# Nanobody variants against a Pseudoalteromonas peptidase

The target is a Peptidase S24/S26A/S26B/S26C domain-containing protein from Pseudoalteromonas.

Target sequence: MLDSNFNKADLYLDLPHGVSGLIEKNKNATFYGIASGRSMEGVGIFDGDLLMIDRSLSVEPGDVIVAVLNGQYVCKIADLKNNLLLSASDEYGPYKLKEGDEFTLEGVVSSSVRMHRGNIKDTI

Starting nanobody, numbered sequentially: QVQLVETGGGLVQAGGSLRLSCAASGNTFRIKYMGWYRQAPGKQRELVAAINRGGNAVYADSVQGRFTISRDNAKNAVYLQMNSLTPEDTAVYFCNAYSLSTGSRLGFEEYWGQGTQVTVSS

Backbone model:
């Protein structure tokens, strides 16, 4: 059943600059990665999804970020003021940043793309 | 919206114990993390402990082994058992929750209680 205010224009949007115009607002500061694992399924990020990582955005508590932690890329929910990295899955626990950790913020995940047919890796 | 209410604060002698409780109300289904933070006068608020729905917890180094966080998902409540208290534990203790964002934002939204005073006398 359609909403009472639904009209055909809302269903068939015209994107004059394509999808990239919606999601690459800060192109010079945007990087791309492929999500791996299951720790972020609770926010709708699944293994194999394309991530847009915007280094121009300031991290706010609760943002999804990409970082390098002890030499490994991680995608987590950030609470950096309190030195916490959270997962969006109940089976993965929170991580407290401690002295001696090597932590480098790569940026805020501003959007993600999932291909429901095919695989992003195969198309590149 | 999520509302958090702390109870159980008060005055206790050094070496004593105290149990804090926090009840969540409102849109509680979306709560993924609950925790306790504390703020002493003139200091920044600091993490005490945090716990996810699965029961996985982290603790500040200063409270490890003395404090235990636990969670009752059915009651939407989080607890902090504080043992072997010292005057350095004196602070306002805040309940915190992270909830899945609604609609237009990816990630979590942050909610705080009003705080409860814990005072440990010598």
């Amino acid at each position: 059943m359609l909403d009472s205010n639904f009209n055909k224009a809302d269903l068939y949007l015209d994107l004059p600059h394509g999808v990239s115009g919606l999601i690459e607002k800060n192109k010079n500061a945007t990087f791309y990665g492929i999500a791996s694992g299951r720790s972020m399924e609770g926010v709708g990020i699944f293994d194999g999804d394309l991530l847009m990582i915007d280094r121009s955005l300031s991290v706010e508590p609760g943002d999804v970020i990409v970082a390098v932690l002890n030499g490994q890329y991680v995608c987590k929910i950030a609470d950096l003021k309190n030195n916490l990295l959270l997962s969006a899955s109940d089976e993965y626990g929170p991580y407290k940043l401690k002295e001696g950790d090597e932590f480098t913020l790569e940026g805020v995940v501003s959007s993600s793309v999932r291909m429901h047919r095919g695989n992003i890796k195969d198309t590149i | 919206q999520v509302q958090l209410v702390e109870t159980g604060g008060g005055l206790v002698q050094a070496g004593g114990s105290l149990r804090l409780s926090c009840a969540a109300s409102g849109n509680t289904f979306r709560i993924k993390y609950m925790g306790w933070y504390r703020q002493a006068p003139g200091k920044q608020r600091e993490l005490v402990a945090a716990i996810n729905r699965g029961g996985n917890a982290v603790y500040a180094d200063s409270v490890q082994g003395r404090f235990t966080i636990s969670r009752d998902n059915a009651k939407n409540a989080v607890y902090l058992q504080m043992n072997s208290l010292t005057p350095e534990d004196t602070a306002v203790y805040f309940c915190n929750a992270y909830s899945l964002s609604t609609g237009s934002r990816l990630g979590f939204e942050e909610y705080w209680g009003q705080g409860t005073q814990v005072t440990v006398s010598s």

All structures and binding effects here are computed predictions, not experimental findings.

## The aromatic contacts and the flanking loops

Once Y33M + F108Y is made, the predicted interaction is about as strong as in the starting design, which remains the incumbent. In CDR1, Met33 still rests on the target's Leu86 and Pro94 but loses tyrosine's hydrogen bond to the Ser87 backbone. In CDR3, Tyr108 keeps phenylalanine's hydrophobic contacts and bonds to that same backbone, so the mutations may offset each other.

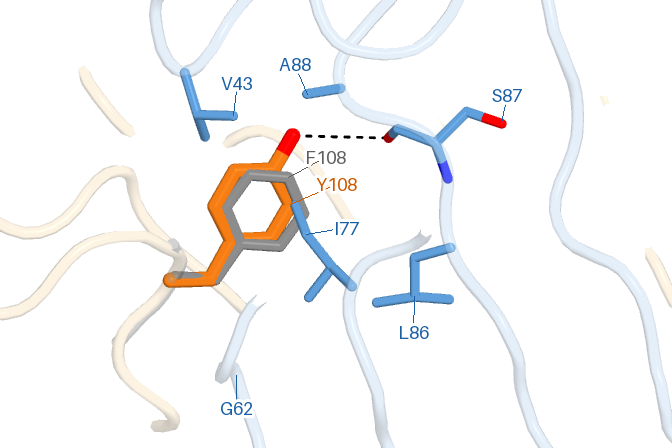
F108Y beside target Val43, Ile77, Leu86 and Ser87, with the old side chain gray, the new one orange and target residues blue. In every panel, a dashed line is a polar contact in that particular model; the description keeps to bonds found in a majority of the models.

The binder with N56D + L106P is a comparable hit in the prediction, and the incumbent stays. Asp56 in CDR2 lies against the target's Gly93, as asparagine does. Pro106 in CDR3 gives up leucine's packing on the target's Val43, Val64 and Val109, suggesting that this contact is dispensable.

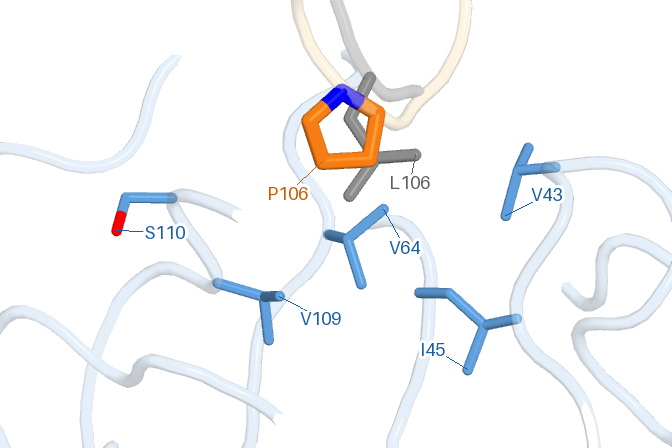
L106P with target Val43, Val64 and Val109.

The G107E variant shows essentially unchanged predicted binding and is set aside. Gly107 only brushes the target, and glutamate finds no lasting partner. The salt bridges from binder Arg53 to target Asp90 and binder Asp61 to target Lys96 disappear, perhaps balanced by new packing elsewhere.

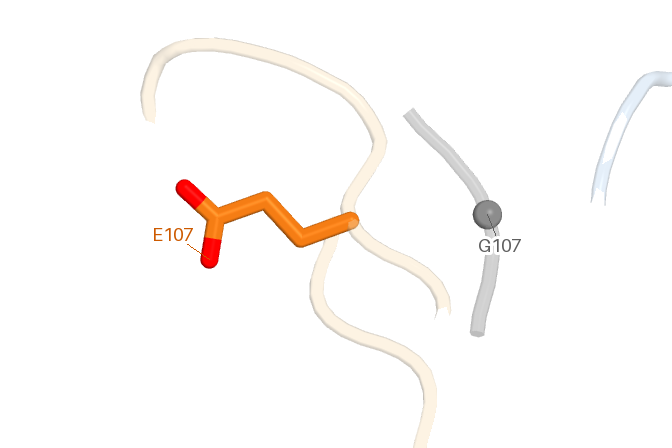
G107E, with the old binder laid onto the new pose and no target residue close enough to draw.

With N56I + L106G, the modelled interaction is strengthened, and this becomes the incumbent. Ile56 keeps the contact with the target's Gly93, now through a nonpolar side chain. Gly106 leaves the valine patch and merely grazes target Gly62. This pair alone cannot tell us which mutation helps.

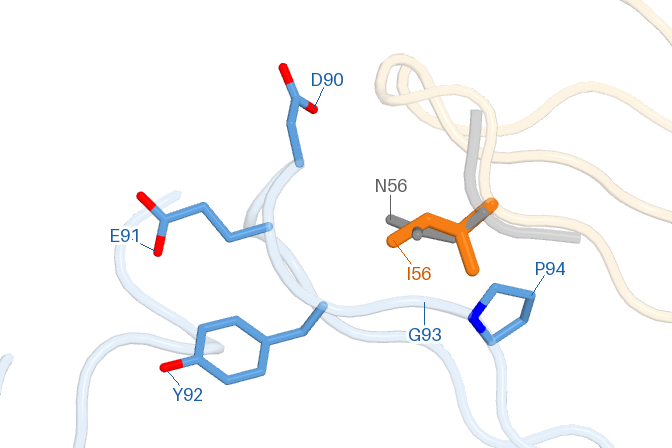
N56I beside the target loop from Asp90 to Pro94.

## Around the edge of the interface

Adding K32Q + S101G gives a stronger predicted hit, and both mutations are carried forward. Neither position holds a steady target contact before or after, and binder Leu100 loses its packing on target Val43. The contacts do not explain the gain.

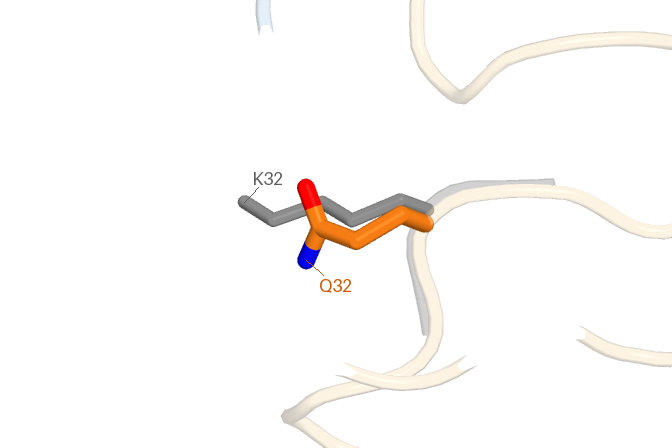
K32Q, with no target residue close enough to draw.

The G106L variant shows poorer predicted binding, so glycine stays. The restored leucine packs against the target's Val43, Ile45, Val64 and Val109, where glycine hardly reaches. It looks like a good hydrophobic match, but I suspect that seating it strains the loop. This reversal suggests that L106G contributed to the earlier gain.

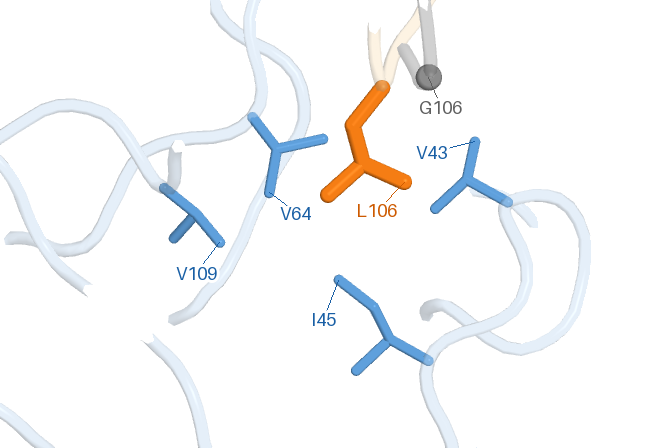
G106L with target Val43, Ile45, Val64 and Val109.

Once Y59A is made, the predicted interaction is preserved, and the incumbent stands. Tyrosine and alanine at this CDR2 position both just skim the target's Lys96, so the ring seems to contribute little.

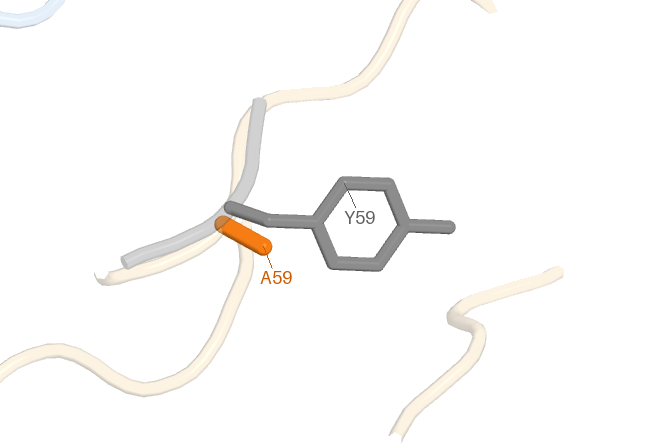
Y59A, with no target residue close enough to draw.

The binder with G54I + G107L is predicted to be a far weaker hit and is dropped. Both glycines make only glancing contact, whereas Ile54 presses on the target's Asp90 and Leu107 on its Val43 and Val64. Binder Ile56 meanwhile loses its packing on target Glu91 and Tyr92. Added bulk may displace either loop, and a greasy side chain is a poor neighbor for aspartate.

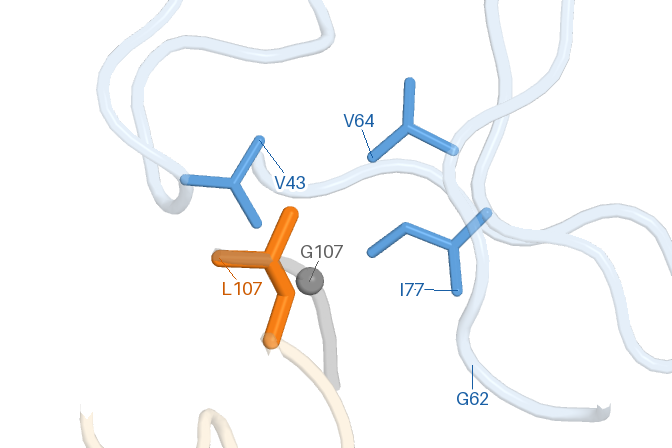
G107L with target Val43, Gly62, Val64 and Ile77.

## CDR3 and the surface around target Gly62 and Asp79

The L100I + G107Q variant shows about the same predicted binding and is not kept. Leu100 only grazes the target's Gly42 and Val43, while isoleucine settles on its Ile77. Gln107, like glutamate earlier, finds no steady partner, so this position can apparently take a polar side chain that stays clear of the target.

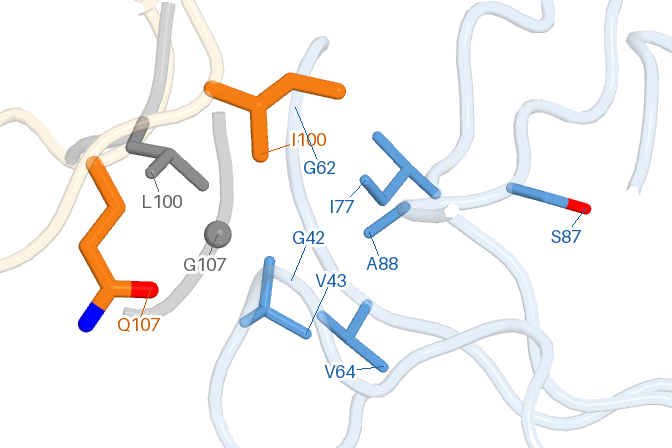
L100I + G107Q with target Gly42, Val43, Gly62 and Ile77.

Once R105V is made, the predicted interaction is undermined, so arginine stays. Arg105 forms a salt bridge with the target's Asp63, hydrogen-bonds to its Pro61 backbone and lies against Gly62. Short, uncharged valine does none of this, which probably explains the loss.

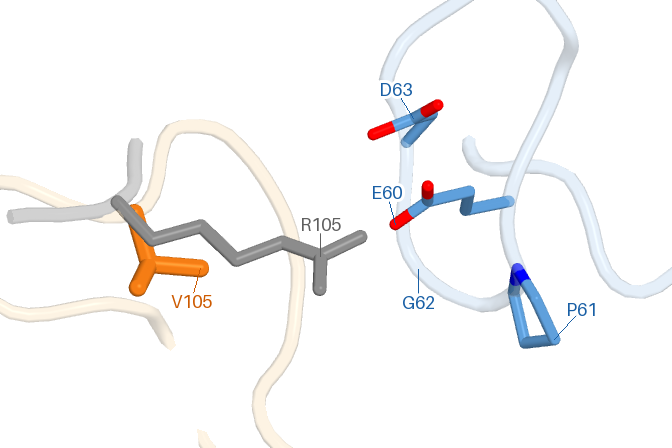
R105V with target Glu60, Pro61, Gly62 and Asp63.

The binder with Y98K is a stronger predicted hit and becomes the incumbent. Tyr98 hydrogen-bonds to the target's Asp79 and packs against Pro61, Gly62 and Leu86. Lysine trades that bond for a salt bridge, while its aliphatic stem still lies on Leu86. The charge plausibly helps because the binder's own Glu110 sits near Asp79. Elsewhere, binder Arg30 and Gln32 gain hydrogen bonds to the backbones of target Gly42 and Ser89, though Arg105 loses its bond to Pro61.

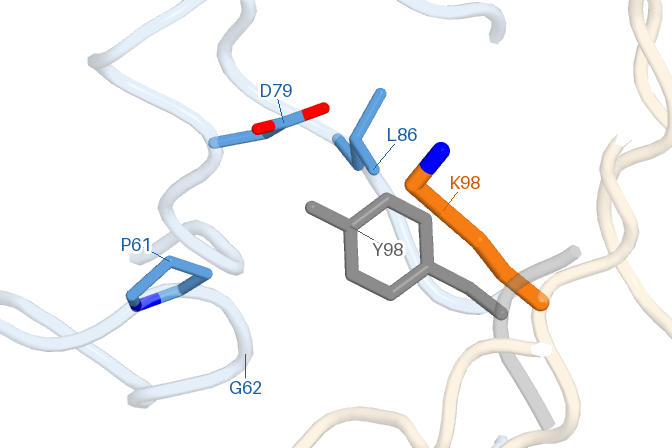
Y98K with target Pro61, Gly62, Asp79 and Leu86.

The L100Y + G107M variant shows poorer predicted binding and is discarded. Tyr100 keeps leucine's contacts with the target's Val43 and Ala88 but not Gly42. Met107 loses the backbone hydrogen bond that glycine now makes with target Gly62. The new bonds from binder Arg30 and Gln32 also vanish, as though one or both larger side chains shift the fit.

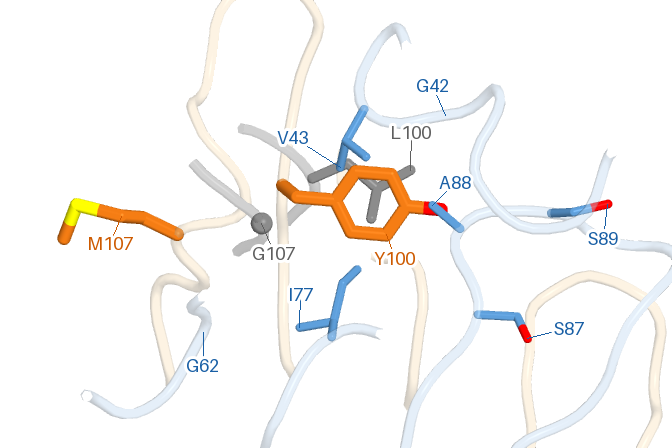
L100Y + G107M with target Gly42, Val43, Gly62 and Ala88.

## The target's Ser89 to Lys96 loop and the adjoining strands

With N52T + G107A, the modelled interaction weakens, and the incumbent holds. The Asn52 amide in CDR2 hydrogen-bonds to the backbone of target Ser89, Asp90 and Tyr92, which the shorter threonine scarcely reaches. Ala107 keeps the bond to target Gly62 and adds packing on Ile77. I suspect threonine, but the mutations are not separated, and the Lys98 salt bridge is lost too.

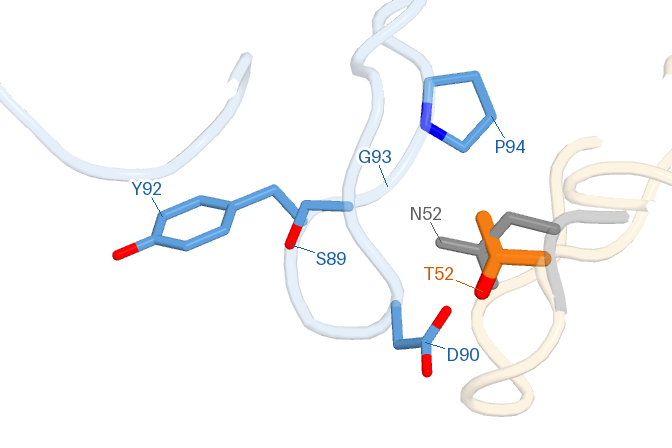
N52T with target Ser89, Asp90 and Tyr92.

The binder with I56K + F108L is a weaker predicted hit and is not adopted. Lys56 exchanges isoleucine's contact with target Tyr92 for one with Glu91, without forming a salt bridge. Leu108 keeps the Gly62 backbone bond and the packing on Ile77, but no longer covers the target's Pro61, Asp79 and Leu86. Lost nonpolar contact at either position could be responsible.

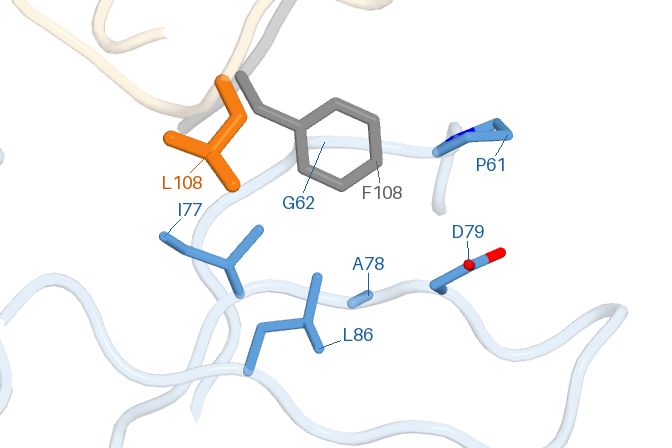
F108L with target Pro61, Gly62, Ile77, Asp79 and Leu86.

The Y33R + F108D variant shows far poorer predicted binding and is dropped. No reliable pose emerges, so its contacts cannot be read. In the incumbent both rings lie on the target's Leu86, and Phe108 also touches Asp79. Burying charges there, including one aspartate beside another, would probably be costly.

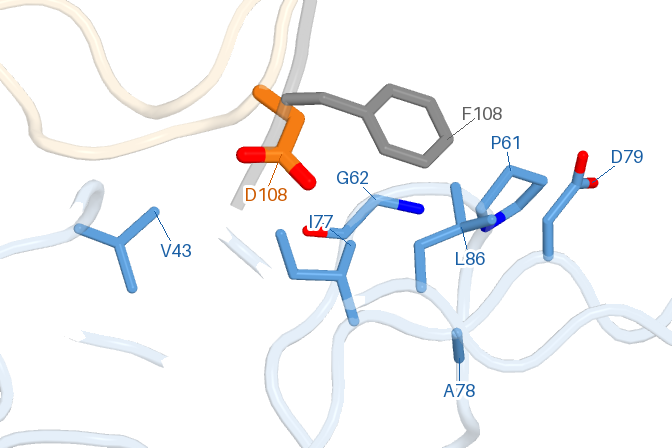
F108D, with the variant laid onto the earlier design's pose, near target Ile77, Asp79 and Leu86.

Once R53H + G54P is made, the predicted interaction is severely undermined, and the incumbent stays. His53 largely loses arginine's contact with the target's Asp90, and Pro54 moves against that residue. The CDR1 bonds to target Gly42 and Ser89 go as well. Both replacements of Gly54 accompany large losses, hinting that this turn needs glycine, though neither is tested alone.

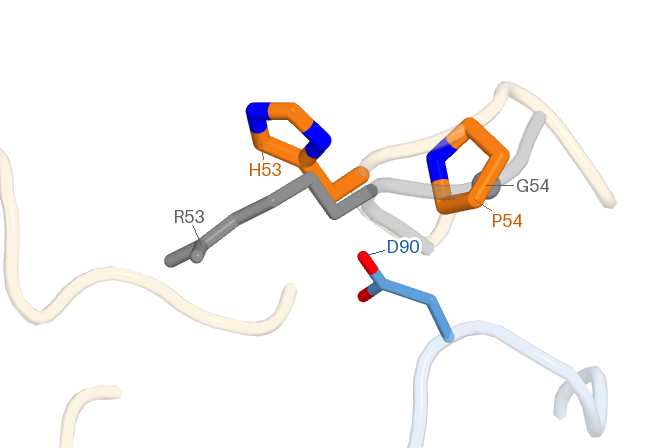
R53H + G54P beside target Asp90.

## The CDR3 tip and the end of CDR2

The binder with G106N is a comparable hit in the model, so glycine is retained. Asparagine reaches the target's Val64, binder Arg105 gains a salt bridge to target Glu60, and Phe108 loses its backbone bond to target Gly62. Position 106 therefore seems to tolerate a small polar side chain better than leucine.

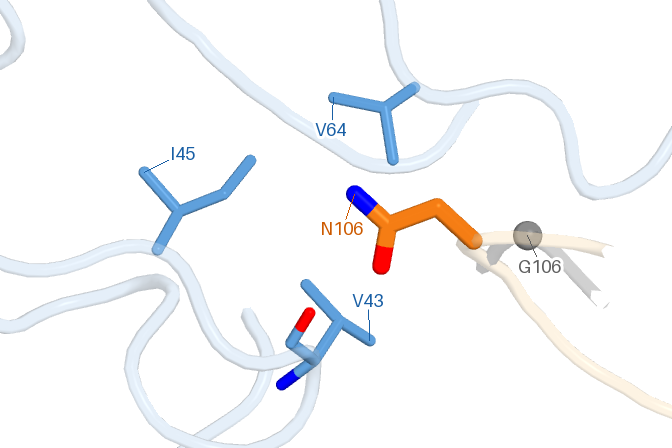
G106N with target Val43, Ile45 and Val64.

The V58F variant shows poorer predicted binding and is set aside. Val58 sits on the target's Pro94, whereas the ring lies against Leu84 and Lys96 instead. Binder Lys98 loses its salt bridge to target Asp79, suggesting that the extra bulk nudges the whole nanobody.

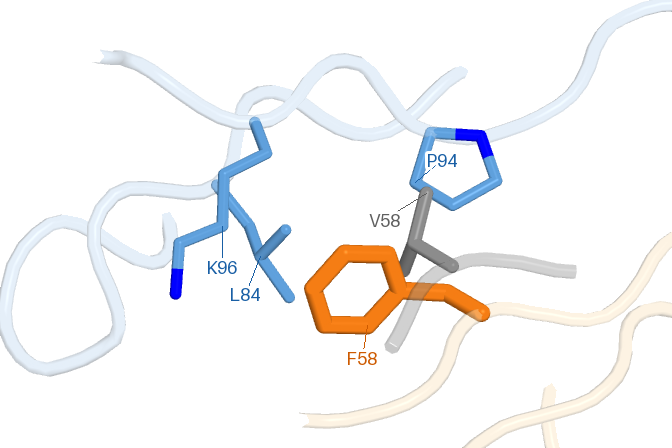
V58F with target Leu84, Pro94 and Lys96.

## What the target wants

The best design carries K32Q + N56I + Y98K + S101G + L106G. It is predicted to bind far better than the start, with a confidently modelled interface.

Final sequence: QVQLVETGGGLVQAGGSLRLSCAASGNTFRIQYMGWYRQAPGKQRELVAAINRGGIAVYADSVQGRFTISRDNAKNAVYLQMNSLTPEDTAVYFCNAKSLGTGSRGGFEEYWGQGTQVTVSS

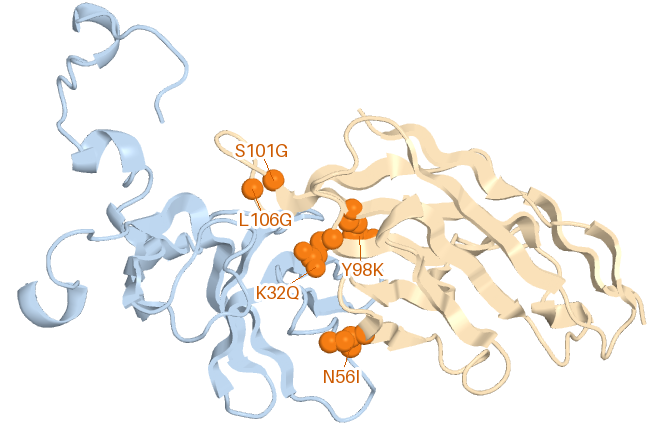
The final complex, with the target pale blue, the binder pale orange and side chains that differ from the start as orange spheres.

The predictions favor a hydrophobic center, with binder Tyr33 on target Leu86 and Pro94 and an aromatic residue at 108 across Ile77 and Leu86. Beside it, they favor lysine at 98 paired with target Asp79. Arginine at 105 also fares better than valine, although it has no steady contact in the final model.

Along the target's Ser89 to Pro94 loop, the favored binder has Asn52 bonding to the backbone, Arg53 against Asp90, Gly54 in the turn, Ile56 on Tyr92 and Gly93, and a compact Val58 on Pro94. The evidence for all but Val58 comes from paired mutations.

The predictions argue against leucine at 106 and phenylalanine at 58 and, less directly, against charging 33 and 108 together, replacing Gly54 or placing large hydrophobic residues at 107. At the CDR3 tip, extra packing on the target's valines brings no predicted benefit.